# Fitting a minibinder to a RelE/StbE toxin

How does a small protein cover an oily surface that is interrupted by charges and amides? It must bury the hydrocarbon while offering the polar groups something in exchange for the water they lose. That is the problem posed by this largely helical site on a bacterial type II toxin-antitoxin mRNA interferase of the RelE/StbE family.

The target: MKLNWSSSYKRAFKRTVKINPDAQQKIITVMEKLSIDPFSLELKTHKLKGILENSWACAAGYDLRIIFNFVKNTETSEAEILLIDIGTHDQVY

The starting binder, 65 residues long: QIVDIGGIEIPAEDLRRIFREYLRDLDRAVREFLRELGLSPSDPRVQEIRRQLFQFFIEAIMEEQ

This is the structural model for those sequences.
């Protein structure tokens, strides 16, 4: 499944890595796994509730979550992933 | 020698080192995941996502503050 990322996701990645440099490789690894099989059990992918009810989260190591949406490519009709945000449990939920 | 990636200039040798380390570390981290799914690292979809992730990595590191 193709990945897309917002400028806010890039900023969140840079901020997260600045705080915890070890998170860099872990986040990139999880991004590959998410693209290949977003519902793999180890990712703990789940749909969010409340304000983020149309969004999903997966575990990104440490106490981090990646927030994303499934989106449809209008040209190919294939599902793609739009990466929106990264944060700890308290920052995201 | 200087390489221009998306308006960011980086010495070519630094880019080669970064790319080599990126591929090695990523392959090691996801090898068992791919195996459990019956996927080869040489699968075109795996290769394409890794190319996209390297571009993300370069953009995230090389973008201005």
């Amino acid at each position: 499944m193709k990945l897309n990322w917002s400028s806010s996701y890039k900023r969140a990645f840079k901020r997260t890595v600045k705080i915890n440099p070890d998170a860099q490789q872990k986040i990139i690894t999880v991004m590959e796994k998410l693209s290949i099989d977003p519902f793999s059990l180890e990712l703990k992918t789940h749909k969010l509730k409340g304000i983020l009810e149309n969004s999903w989260a997966c575990a990104a190591g440490y106490d981090l979550r990646i927030i994303f949406n499934f989106v449809k490519n209008t040209e190919t009709s294939e599902a793609e992933i739009l990466l929106i945000d990264i944060g700890t449990h308290d920052q995201v939920y | 020698q200087i390489v221009d990636i998306g308006g960011i200039e980086i010495p070519a040798e630094d880019l080669r080192r970064i790319f080599r380390e990126y591929l090695r570390d990523l392959d090691r981290a996801v090898r068992e995941f791919l195996r459990e799914l019956g996927l080869s690292p040489s699968d075109p979809r795996v290769q394409e996502i890794r190319r996209q992730l390297f571009q993300f990595f370069i953009e995230a590191i090389m973008e201005e503050q």

The binder's helix 1 runs along the target from Gln25 to Glu42, while helix 2 faces a patch that includes the target's Trp5, Phe13 and Met31. All structures and binding outcomes here are computed, and none is measured. Each trial edits the best design so far, called the reference, and is judged against it.

## 1. Leucine 34

In which direction does L34Y push predicted binding? Downward.

The binder's Leu34, in helix 1, only grazes the target's Glu32 and Ile36, and the larger tyrosine finds no lasting partner. The binder repositions, gaining hydrogen bonds to the target's Gln24 and Gln25 but losing the contacts of its Leu26 and Ala29. The ring seems to disturb the fit without contributing itself.

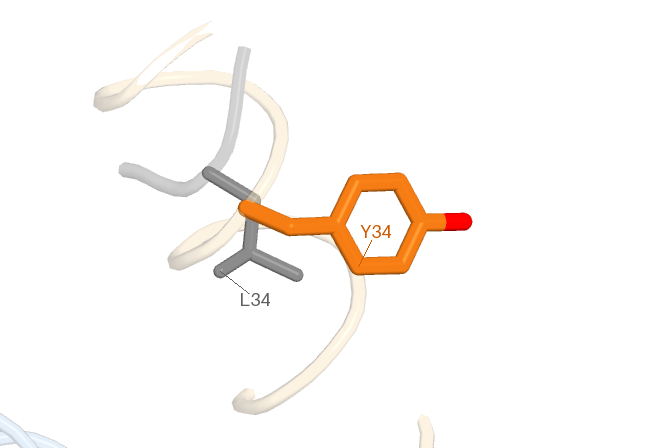
L34Y with the old binder laid onto the new pose, old side chain gray and new one orange; target residues, blue in these close-ups, are too distant to be drawn. Here and below, any dashes link polar atoms that lie close in one sampled model; a bond that most other predictions lack is treated as absent in the text.

## 2. Glutamate 59

Compared with the reference, does E59K improve predicted binding? No, it declines sharply.

The binder's Glu59, in helix 2, forms a salt bridge with the target's Lys10. With lysine there, no reliable complex emerges, plausibly because an attraction has become a repulsion.

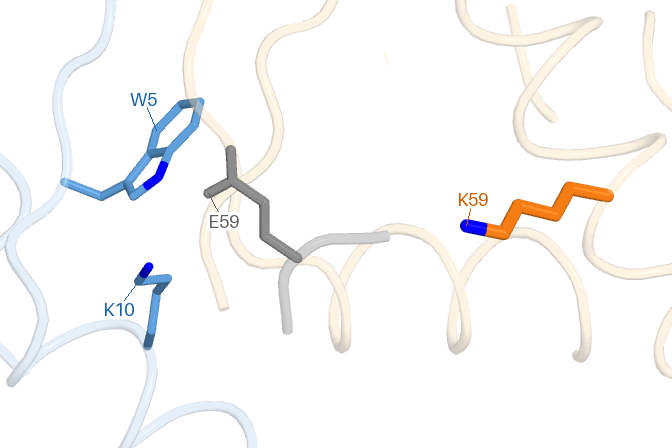
E59K laid onto the earlier pose, with the target's Trp5 and Lys10.

## 3. Leucine 37

Is the binder with L37Y predicted to be weaker or stronger? Weaker.

In helix 1, Leu37 just brushes the target's Ile36 and Asp37. Tyrosine rests against Ile36, but its hydroxyl finds no target partner. The binder settles differently, and although it gains contacts elsewhere, its Leu26 and Val30 both leave the target's Glu32, which may explain the loss.

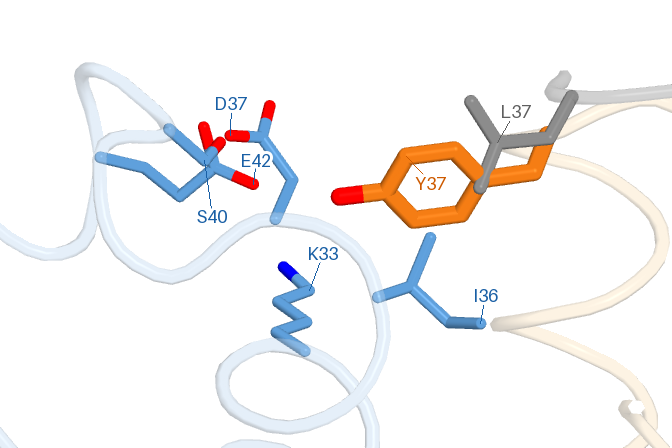
L37Y with the old binder laid onto the new pose, beside the target's Lys33, Ile36, Asp37, Ser40 and Glu42.

## 4. Valine 30 and leucine 37

What is the expected effect of V30T+L37Y? It is expected to enhance binding, and this design becomes the reference.

The binder's Val30, in helix 1, lies against the target's Glu32 and Lys33. Threonine is similar in shape, but its hydroxyl hydrogen-bonds to Glu32. In the adjusted pose, Tyr37 meets the target's Lys33 and Ile36 and hydrogen-bonds to Ser40 and Glu42. Since L37Y alone fares worse, Thr30 makes the difference here, probably by satisfying the carboxylate. Whether it would help without the tyrosine is untested.

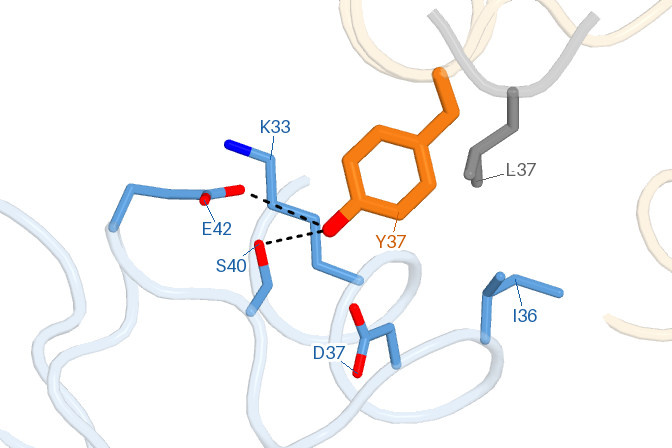
L37Y in the double edit, with the old binder laid onto the new pose, beside the target's Lys33, Ile36, Asp37, Ser40 and Glu42.

## 5. Glutamate 21

Is E21S bad news for predicted binding? No, it is very good news, and the edit joins V30T+L37Y in the reference.

The binder's Glu21, in helix 1, hardly reaches the target's Gln24, whereas serine hydrogen-bonds to it. A short, neutral side chain may suit this amide better than a long, charged one. New hydrogen bonds also join the binder's Glu32 to the target's Gln25 and the binder's Glu63 to the target's Ser7, so the benefit may be spread across the interface.

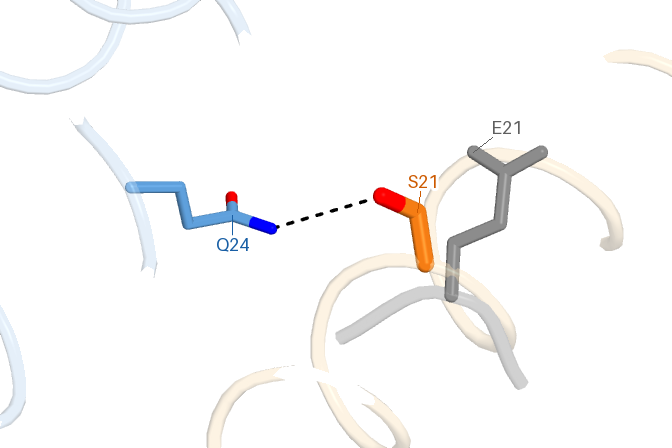
E21S beside the target's Gln24.

## 6. Glutamate 36

Which way does E36D move predicted binding? It stays about where it is, and the reference stands.

The binder's Glu36, in helix 1, pairs with the target's Lys33 but sits near the like-charged Glu42. The shorter aspartate keeps the salt bridge and avoids that neighbour, while the binder's Glu32 loses its hydrogen bond to the target's Gln25. These effects may cancel.

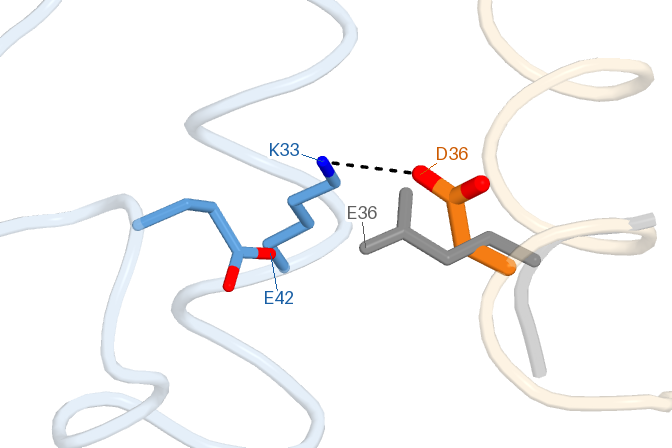
E36D with the target's Lys33 and Glu42.

## 7. Glutamate 63

Does E63D improve on the reference's predicted binding? No, binding declines.

From the loop after helix 2, Glu63 forms salt bridges with the target's Lys10 and Arg11 and a hydrogen bond to Ser7. Aspartate retains Lys10 and a backbone hydrogen bond with Lys14, but loses Arg11 and Ser7. The charge is unchanged, so the missing methylene, and with it reach, is the likely cause.

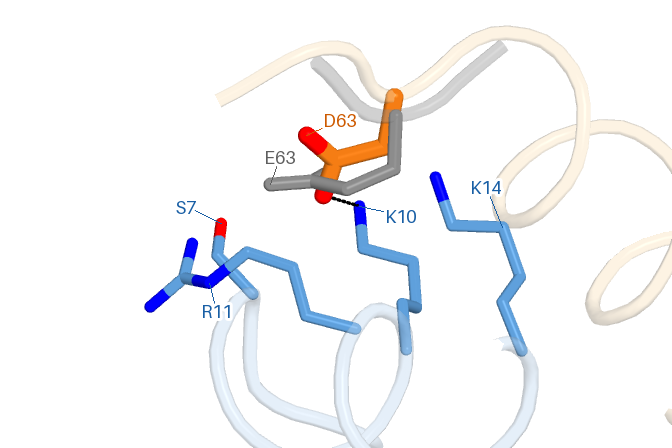
E63D with the target's Ser7, Lys10, Arg11 and Lys14.

## 8. Aspartate 25 and glutamate 59

Weaker or stronger in prediction: the binder with D25N+E59F? Much weaker.

In helix 1, asparagine preserves Asp25's hydrogen bond to the target's Gln24, though not its contact with Gln25. In the reference, Glu59 hydrogen-bonds to the target's Trp5 as well as pairing with Lys10; phenylalanine can do neither and scarcely meets them. The binder's Ser21 also loses its hydrogen bond. Trial 2 makes removal of the acid the likelier cause, but these edits are not separated.

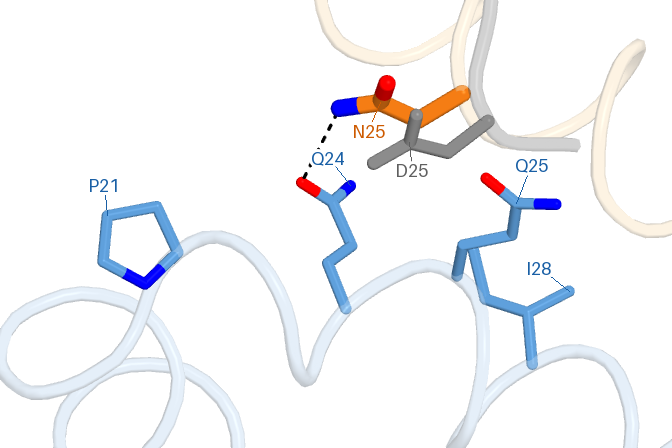
D25N with the target's Pro21, Gln24, Gln25 and Ile28.

## 9. Phenylalanine 33 and isoleucine 49

What should we expect from F33L+I49V? Essentially no effect on predicted binding, so neither edit is kept.

Leucine in helix 1 covers the same target residues as Phe33: Glu32, Lys33 and Ile36. Valine in helix 2 keeps Ile49's contacts with the target's Glu32 and Ser35 but falls short of Leu3. Smaller hydrophobic side chains appear adequate in this pairing, perhaps helped by new contacts from the binder's Gln52 and Leu53.

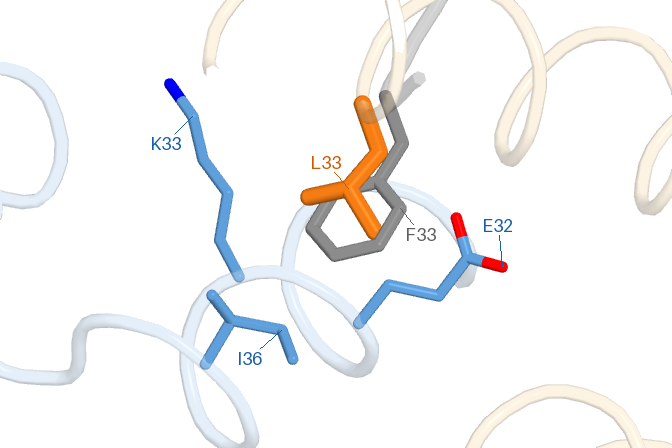
F33L with the target's Glu32, Lys33 and Ile36.

## 10. Leucine 53

Does L53I spell trouble for predicted binding? Yes, it does.

Leu53, in helix 2, nestles against the target's Met31 and Glu32. Isoleucine keeps both and adds Ile28, yet the binder's Ile49 leaves the target's Leu3 and its Gln52 leaves Trp5. Branching next to the backbone may nudge the helix away from that target strand.

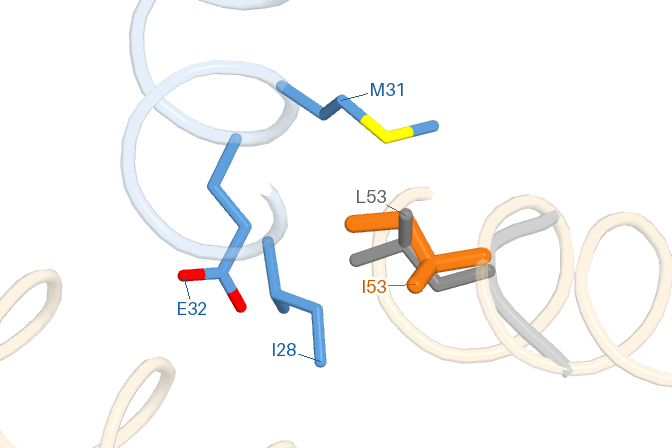
L53I with the target's Ile28, Met31 and Glu32.

## 11. Isoleucine 49 and leucine 53

In which direction does I49V+L53I push predicted binding? Steeply downward.

Val49 again misses the target's Leu3, and Ile53 again adds Ile28. Across in helix 1, the binder's Tyr22 and Leu26 both lose that same Ile28. The drop exceeds that of L53I alone, so the valine, tolerated alongside F33L, seems costly when its neighbour one helical turn away also changes.

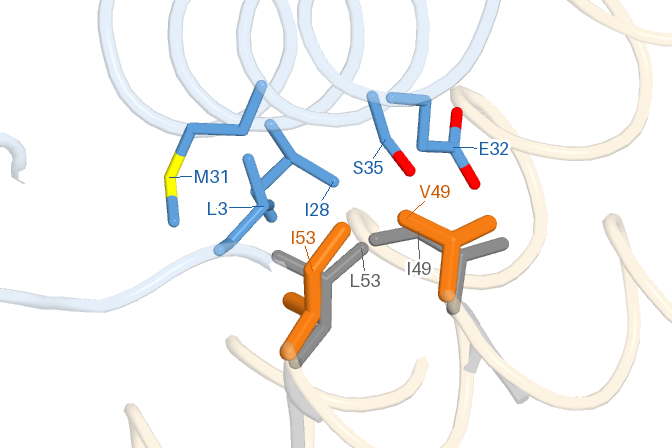
I49V+L53I with the target's Leu3, Ile28, Met31, Glu32 and Ser35.

## 12. Aspartate 25 and glutamine 52

Set beside the reference, is D25T+Q52L predicted to bind better? No, far worse.

Asp25 hydrogen-bonds to the target's Gln24, while Gln52, in helix 2, hydrogen-bonds to the backbone of the target's Leu3 and lies against Trp5. The variant yields no trustworthy pose to inspect. Leucine cannot make the glutamine's hydrogen bond, and branched threonine may sit poorly in helix 1; either could be responsible.

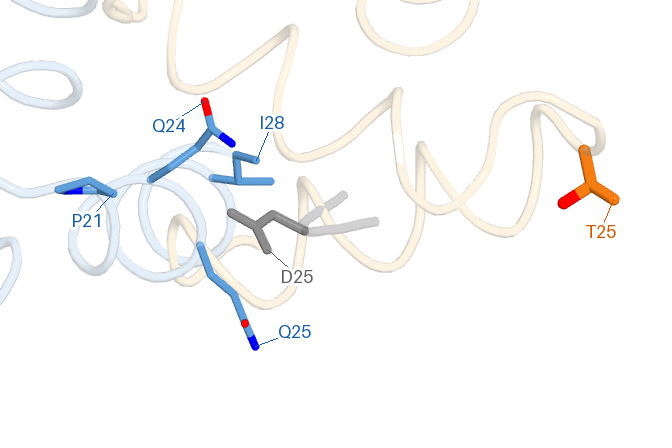
D25T laid onto the earlier pose, with the target's Pro21, Gln24, Gln25 and Ile28.

## 13. Glutamate 59

With E59R, is predicted binding weaker or stronger? Far weaker.

Arginine replaces the acid that engages the target's Trp5 and Lys10, and no dependable docking results. Lysine, phenylalanine and arginine at this position all accompany large losses, which suggests a need for the carboxylate itself: it both accepts the indole's hydrogen bond and balances the lysine's charge.

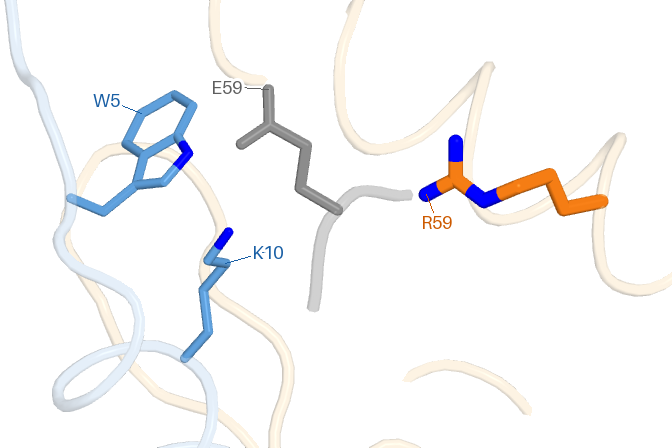
E59R laid onto the earlier pose, with the target's Trp5 and Lys10.

## 14. Aspartate 25 and phenylalanine 56

What effect is expected of D25S+F56I? It is expected to diminish binding greatly.

The binder's Phe56, in helix 2, sits among the target's Trp5, Tyr9, Lys10, Phe13 and Met31. Isoleucine lacks the broad, flat ring that probably fills this hollow, and the variant cannot be placed with confidence. Serine also shortens the side chain facing the target's Gln24, so this trial alone cannot assign the loss.

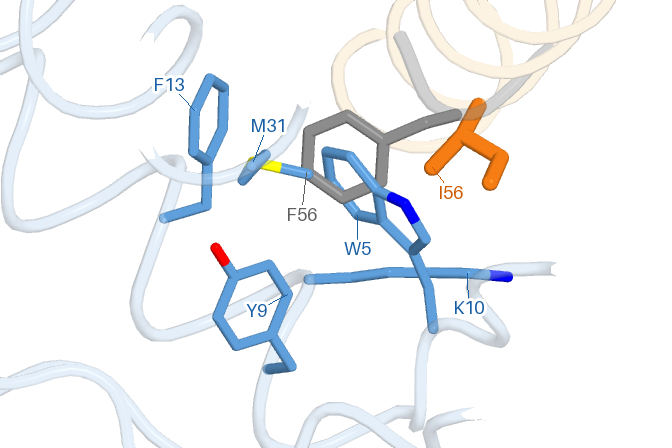
F56I with the target's Trp5, Tyr9, Lys10, Phe13 and Met31.

## 15. Tyrosine 37 and glutamine 52

Is Y37E+Q52E bad news for predicted binding? Yes, very bad news.

In the reference, Tyr37 lies against the target's Lys33 and Asp37, and Gln52 bonds to the backbone of its Leu3. No convincing complex forms with the two glutamates. One may be repelled by the target's Asp37 and Glu42, and the other lacks glutamine's ability to donate a hydrogen bond. Their shares are unknown.

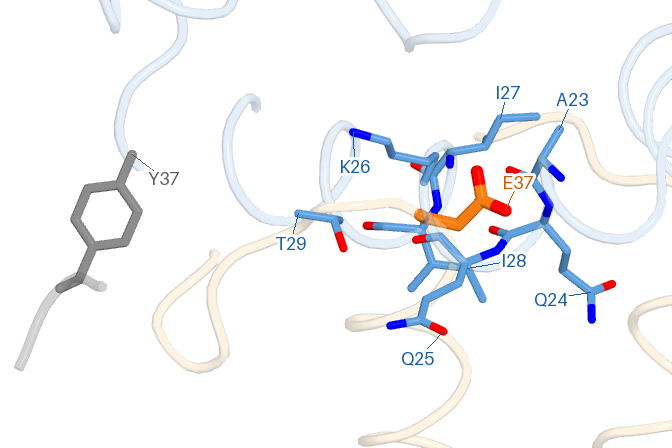
Y37E laid onto the earlier pose, with target residues Ala23 through Thr29.

## 16. Aspartate 25

Where does D25S take predicted binding? Nowhere much, and the reference stays.

Serine reproduces Asp25's hydrogen bond to the target's Gln24 and its contact with Gln25, so the charge appears dispensable, even though a little contact is lost elsewhere. This points to F56I as the main source of the loss in trial 14.

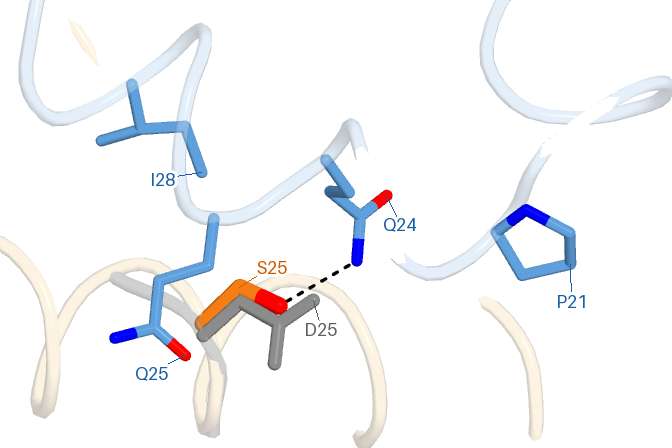
D25S with the target's Pro21, Gln24, Gln25 and Ile28.

## What this target wants

The best design is the reference from trial 5, E21S+V30T+L37Y. Its interface is modelled with confidence, and its predicted binding is far better than the start's.

Its sequence: QIVDIGGIEIPAEDLRRIFRSYLRDLDRATREFLREYGLSPSDPRVQEIRRQLFQFFIEAIMEEQ

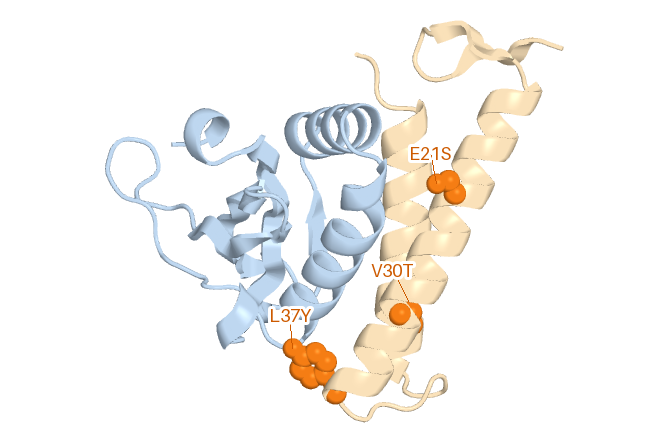
The whole final complex, target pale blue and binder pale orange, with side chains that differ from the start as orange spheres.

In and just beyond helix 2, the predictions favor Phe56 in the target's aromatic hollow, leucine at 53 against the target's Met31, and glutamates at 59 and 63 for the target's Trp5, Lys10 and Arg11. Gln52 is probably worth keeping, though it is only ever changed alongside another edit.

Along helix 1, they favor small polar side chains: serine at 21 and aspartate or serine at 25 for the target's Gln24, and threonine at 30 for the target's Glu32, accompanied by Tyr37. Position 36 accepts either acid, and 33 and 49 tolerate smaller hydrophobic residues together.

They argue against positive charge at 59, a shorter acid at 63, tyrosine at 34 or at 37 without Thr30, and isoleucine at 56 or 53, the latter especially with Val49.